Shaping a minibinder for the loops of a PEBP family protein

How does a small helical protein grip a surface made of loops? This site on a PEBP family protein mixes charged side chains, greasy ones and exposed backbone, so a binder must cover the nonpolar patches while making up for the water it strips from the polar ones.

The target sequence is: MTIQLESPAFKEGEPIPPRYSCEDVNISPPLNWGESEIKIPEDGSLAIIVDDPDAPRGTWVHWVIFNLPPQTASLPEMIMPREELENGALQGTNSWGTIGYRGPCPSKGTHRYFFKIYALDTKLDLLAGITSQELLKAMEGHIIDEGQLQGIYIRK

The 93-residue starting binder is: QLTREEREAEARKRALRAALRRLKAAAARRSDEALREFFARQGMSEAEFEQFRDYLSITDEEFERYIAQMGLKQLEHVYNILQGYLEELERLR

Structure prediction before any mutation:
């Protein structure tokens, strides 16, 4: 019951390269997960939420993407911050109030960044621009598998 | 009055707009099936091809929003991506 979410750019528990952070080009990292152990229905979907629970004002959301086609097994780096992607996926609003991914940018200390993936038994009837909380609420009762990848980032 | 850095960013954005137009024009000379086969032979995954198609389908308005918040590093990176696609397509002749 666990999707094996990985990145070719960093390992579980290890630093996220600056390339994917505010200190460099600040693009989304590549992600791989292969097929879920549980077969996703043809009218199902995948969703990803990236967040930082160590932020001083509470969990800070870095990326919301949903309605990924059920056959999707990977994402390349630098997903375009469009509301709707060519594959039909939609993107929500991160905690900066913008669409798409924004990378680690902690002011001090070491923060953990959780890349969370969800396999759903349905596509979601939601608009682009929704928040992670709206997405989580809509997914209730529809999650058939999930996984996560944790990175860290240290800003000196 | 624009700073030097702001003027450089605007020049980069102009170059990006031109590169995108050239890419769309070059891609329009071929079917989607032909482009998919060509890039697959170059090792492009399906996910990467969908990303390439995002550049082909993005409207001018969307592209302006996309690049409006970019710094010089991000602008240069996108430019290199577009130029890479364009160079591959120009060899397809």

All structures and outcomes here come from computation, not from measurement. Each mutant is made from the running best, initially the starting binder, and its edits are kept only if it ranks higher.

What happens on changing the binder's serine 57 to threonine? The mutant ranks far lower. Ser57, in helix 3, hydrogen-bonds to the target's Arg82 and Glu86, whereas the threonine version has no reliable placement on the target. The hydroxyl survives the edit, so the added methyl may crowd the site or strain the helix.

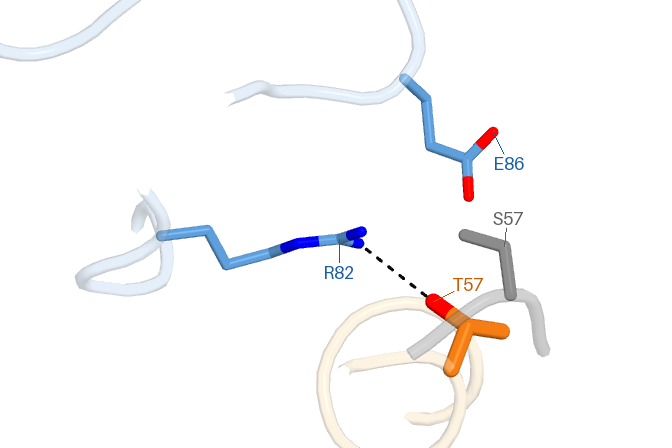
Serine 57 to threonine, with the old side chain gray, the new one orange, and target Arg82 and Glu86 blue. Only one of the repeated predictions is pictured each time, with dashes for its possible hydrogen bonds; the text goes by what most predictions agree on, which may be fewer bonds.

How does alanine 47 to leucine fare? It is predicted to bind worse. This helix 3 alanine rests on target Pro76, and leucine reaches Ser74 as well. But binder Glu48 leaves Pro76, and binder Arg53 loses its salt bridge to target Glu86, suggesting that the bulk shifts the helix.

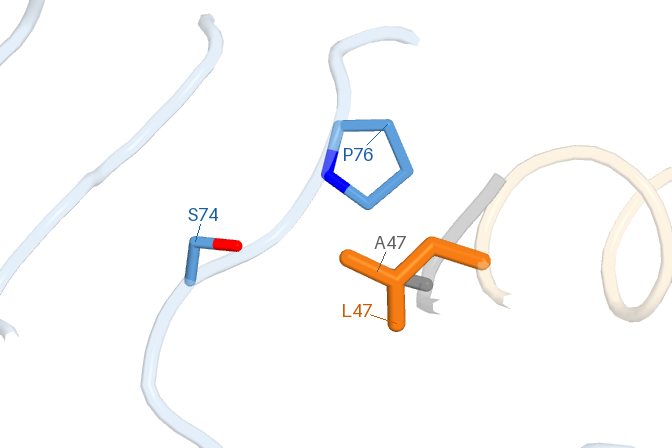
Alanine 47 to leucine, beside target Ser74 and Pro76.

What about serine 57 to aspartate? The modelled interface deteriorates. Serine's side-chain hydrogen bonds give way to a backbone bond to target Arg82, and a negative charge now lies against target Glu86. Repulsion is a likely cost, and binder Arg53 again loses its salt bridge.

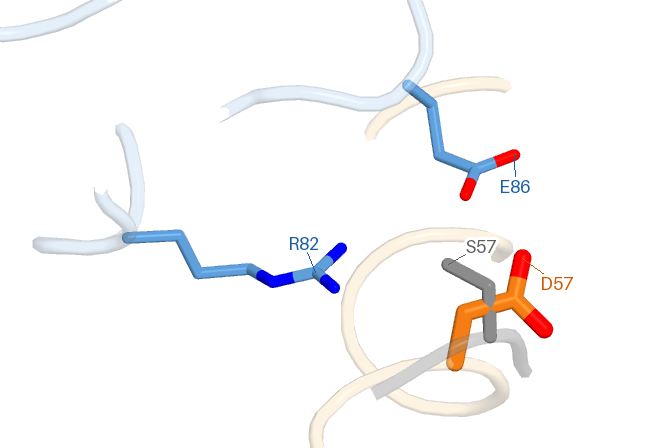
Serine 57 to aspartate, with target Arg82 and Glu86.

What follows from glutamine 51 to phenylalanine? This mutant is far inferior by the score. From helix 3, Gln51 hydrogen-bonds to the backbone of target Glu77 and Met78. Phenylalanine cannot make those bonds, which may be why no convincing complex emerges.

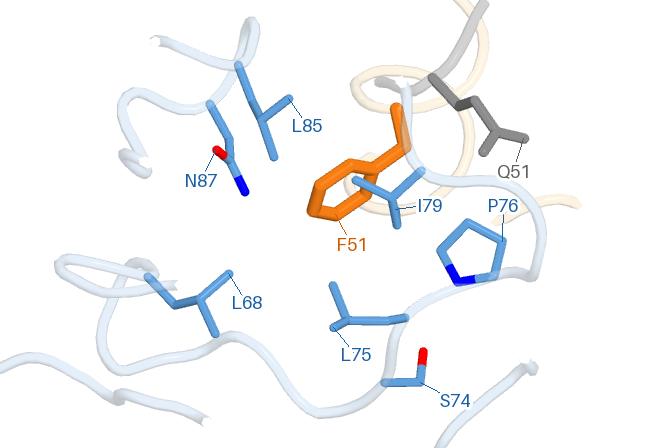
Glutamine 51 to phenylalanine, near target Pro76, Ile79 and Asn87.

And glutamine 51 to tyrosine? It ranks far lower too. Tyrosine lies against target Pro76 and Ile79 and hydrogen-bonds to Asn87, but the backbone bonds vanish and binder Glu50 comes close to the like-charged target Glu86. Neither ring seems able to replace the amide.

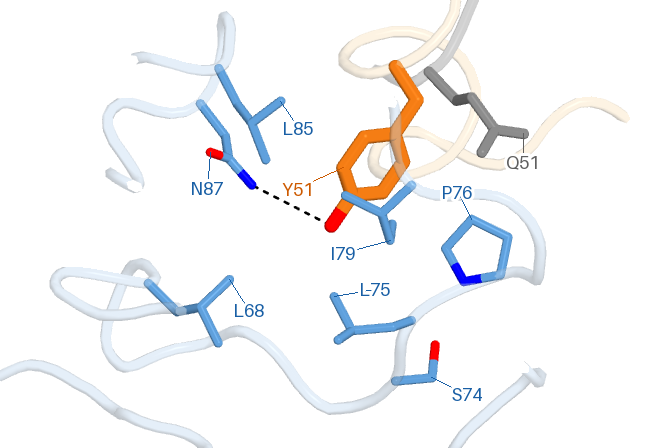
Glutamine 51 to tyrosine, near target Pro76, Ile79 and Asn87.

What if arginine 53 to glutamate is paired with isoleucine 58 to tyrosine? The pair is predicted to bind much worse, with no dependable docking. The first edit reverses the charge that paired with target Glu86; the second enlarges a loop residue nestled against target Met80 and Arg82. Either could be responsible.

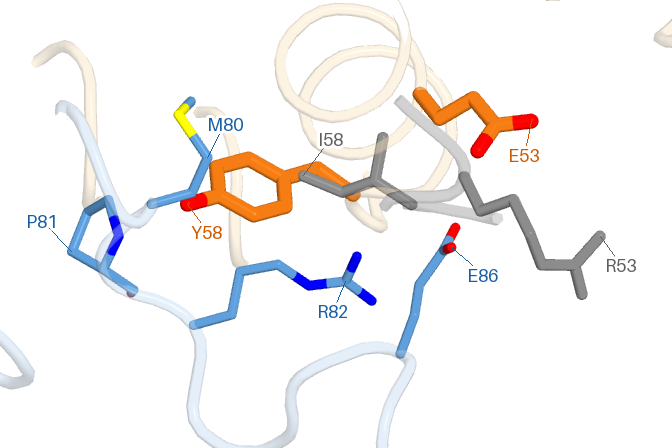
Arginine 53 to glutamate and isoleucine 58 to tyrosine, with target Met80, Arg82 and Glu86.

How does helix 5 respond to lysine 73 to tyrosine with valine 78 to lysine? The mutant ranks far lower, and its position on the target is uncertain. Lys73 had a salt bridge to target Asp24, and Val78 touched target Met78. Removing a paired charge and putting a charge at a greasy contact are both plausible costs, inseparable here.

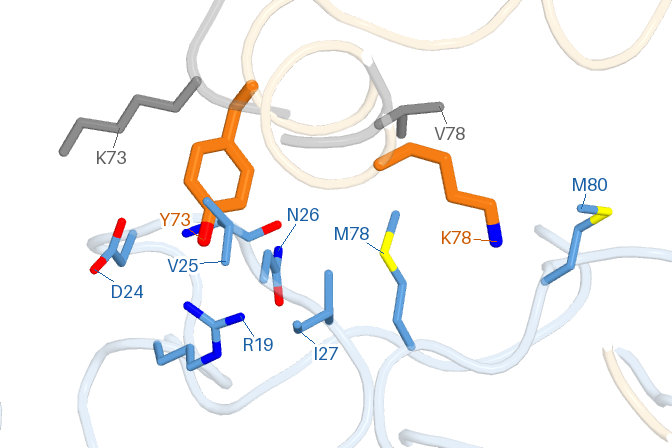
Lysine 73 to tyrosine and valine 78 to lysine, overlaid on the earlier design's pose near target Asp24 and Met78.

In helix 4, what comes of glutamate 62 to isoleucine plus tyrosine 66 to leucine? The result is far inferior by the score. Before, Glu62 formed a salt bridge with target Arg82 and Tyr66 covered target Met80 and Pro81; afterwards, the complex is too uncertain to show which change matters.

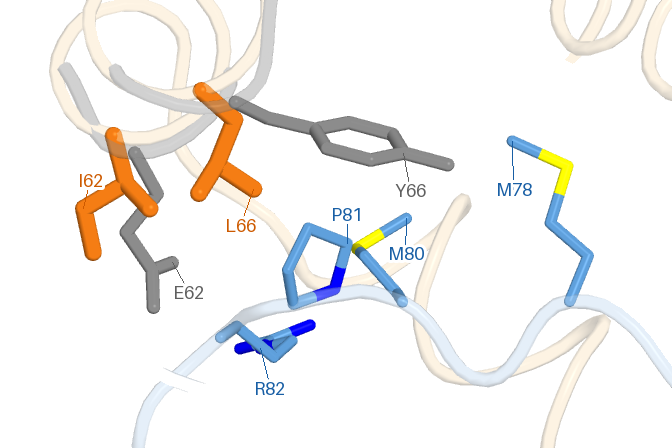
Glutamate 62 to isoleucine and tyrosine 66 to leucine, with target Met80, Pro81 and Arg82.

What does glutamate 62 to leucine do alone? It is predicted to bind far worse and finds no settled arrangement. Leucine cannot pair with the charge of target Arg82, so the missing salt bridge could explain both this mutant and the previous one.

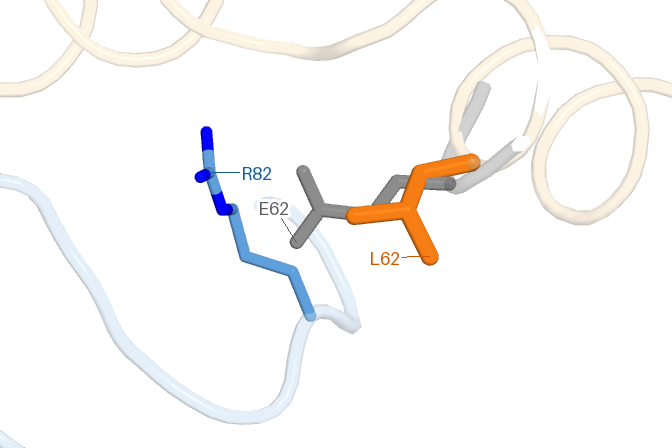
Glutamate 62 to leucine, beside target Arg82.

Where does isoleucine 58 to valine rank? Far lower than the running best. Valine is just one carbon smaller, yet the binder can no longer be placed with confidence. Looser packing against target Met80 and Arg82 is possible in this setting, but the contacts do not settle it.

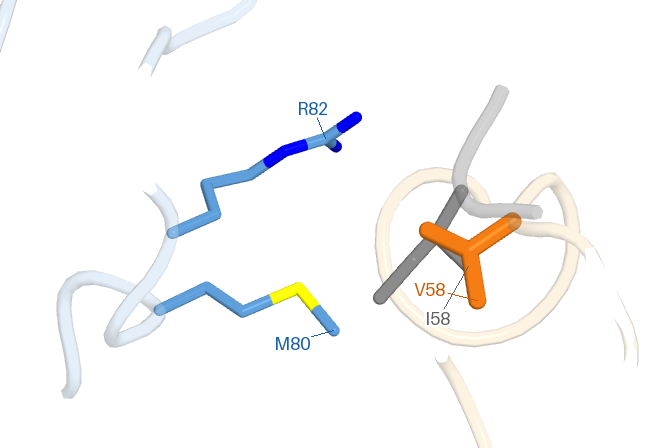
Isoleucine 58 to valine, with target Met80 and Arg82.

What is the effect of tyrosine 66 to alanine? The modelled interface improves, and this mutant becomes the running best. Where tyrosine covered target Met80 and Pro81, alanine only grazes Pro81. Elsewhere, binder Ser57 gains a backbone hydrogen bond to target Arg82, binder Glu62 leans on that arginine, and binder Gln69 reaches target Thr98. Binder Asp54 gives up its packing against Arg82, and binder Gln74 leaves target Val25. Removing the ring may let the helices settle differently.

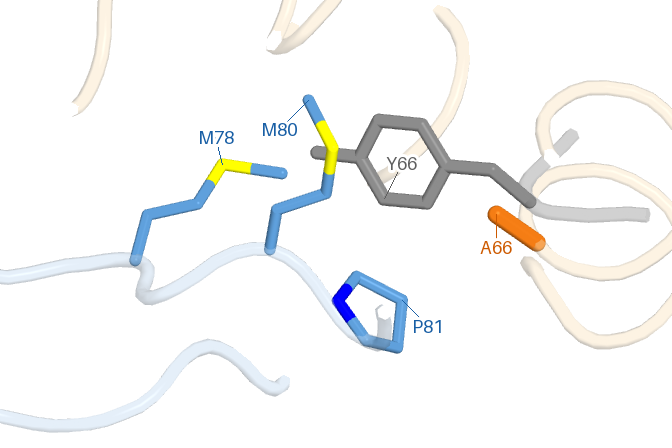
Tyrosine 66 to alanine, near target Met78, Met80 and Pro81.

With Ala66 in the binder, how does glutamine 74 to tyrosine do? It is far inferior by the score. In the running best, this helix 5 glutamine hydrogen-bonds to the backbone of target Asn26 and touches Ile27. Tyrosine trades that bond for contact with target Met78, while binder Ala47 and Arg53 part from target Pro76 and Glu86, respectively. The ring perhaps tilts helix 3 away.

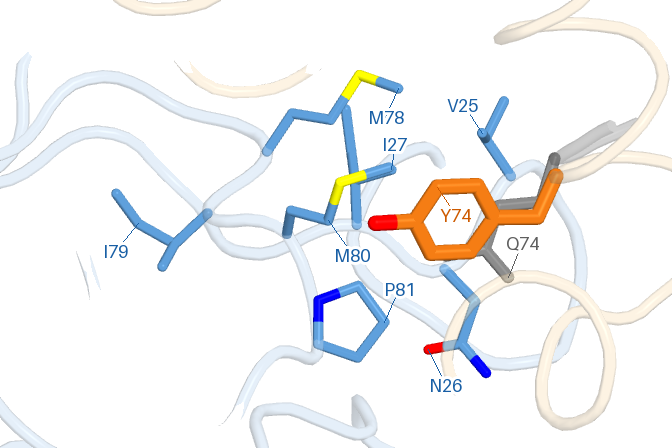
Glutamine 74 to tyrosine, among target Asn26, Ile27 and Met78.

What about isoleucine 81 to arginine? The mutant is predicted to bind much worse, and no trustworthy complex results. Ile81, in helix 5, only brushes target Met78, but a long charged side chain may be hard to accommodate beside that methionine.

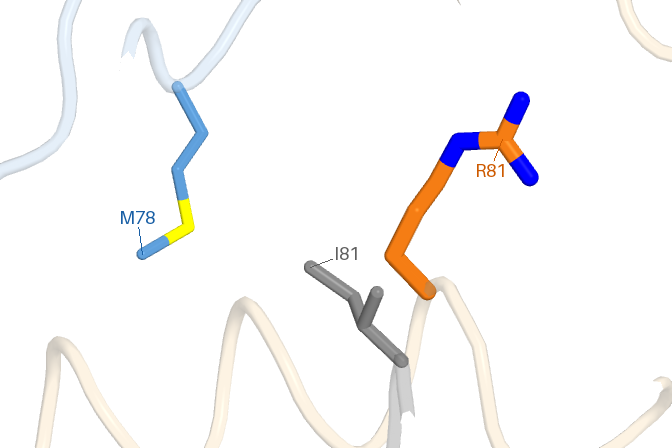
Isoleucine 81 to arginine, overlaid on the earlier design's pose beside target Met78.

How does glutamate 62 to aspartate compare? The modelled interface deteriorates sharply. Aspartate keeps the charge but makes no lasting contact with the target, and binder Ser57 loses its backbone bond to target Arg82, although binder Asp54 gains one. The salt bridge to Arg82 apparently needs glutamate's reach.

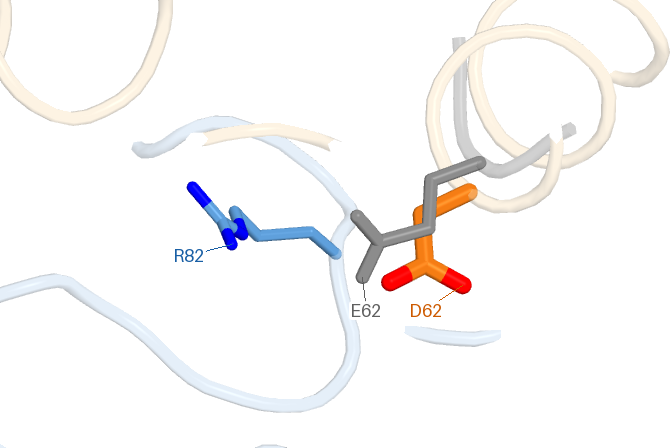
Glutamate 62 to aspartate, beside target Arg82.

What happens when isoleucine 58 to valine accompanies glutamine 74 to tyrosine? The mutant ranks higher, and both edits are kept. Val58 touches target Met80 and Arg82, where isoleucine had come to touch only Met80. Tyr74 gives up glutamine's backbone bond but spreads across target Val25, Asn26, Ile27 and Met78. Binder His77 gains a hydrogen bond to target Arg19, and binder Ile81 takes over from Val78 against target Met78.

Each edit ranked far lower alone, although valine was tested only while the binder still had Tyr66. Val58 is the sole difference from the earlier Tyr74 mutant, so the smaller loop residue may let the ring settle without dislodging helix 3.

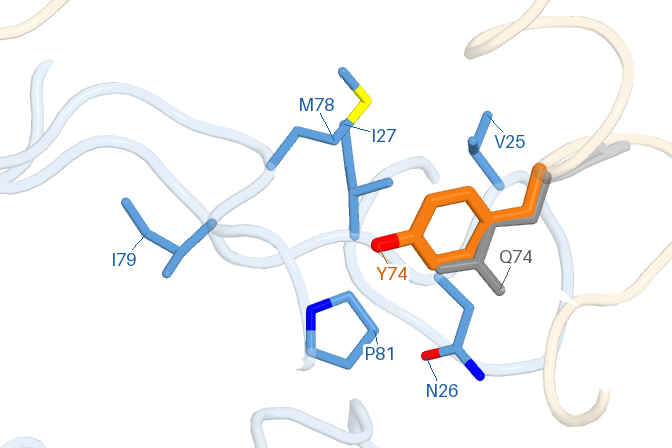
Glutamine 74 to tyrosine, among target Val25, Asn26, Ile27 and Met78.

Which design is best overall? It is this last mutant, carrying tyrosine 66 to alanine, isoleucine 58 to valine and glutamine 74 to tyrosine. It is predicted to bind far better than the start, and its interface is modelled with confidence.

Its sequence is: QLTREEREAEARKRALRAALRRLKAAAARRSDEALREFFARQGMSEAEFEQFRDYLSVTDEEFERAIAQMGLKYLEHVYNILQGYLEELERLR

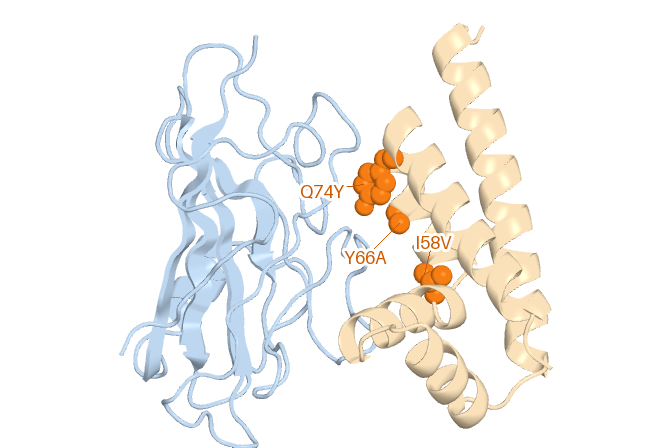
The final complex, with the target pale blue, the binder pale orange and side chains that differ from the start as orange spheres.

So what does this target want from a binder? The predictions favor a polar network around the target's Arg82 and Glu86, supplied by the binder's acidic Asp54, longer acidic Glu62, basic Arg53 and small, hydroxyl-bearing Ser57. They also favor an amide at binder position 51 for the target's exposed backbone and, less certainly, Lys73 opposite target Asp24. Over the target's Met78, Met80 and Pro81, they prefer a matched set of binder shapes: small Ala66, compact Val58 together with aromatic Tyr74, and nonpolar Ile81.

The predictions disfavor rings at binder position 51, leucine at 47, branching or negative charge at 57, a shorter or greasy side chain at 62, and probably positive charge beside target Met78. Packing edits are best judged in combination, since the same side chain can rank very differently when another position changes.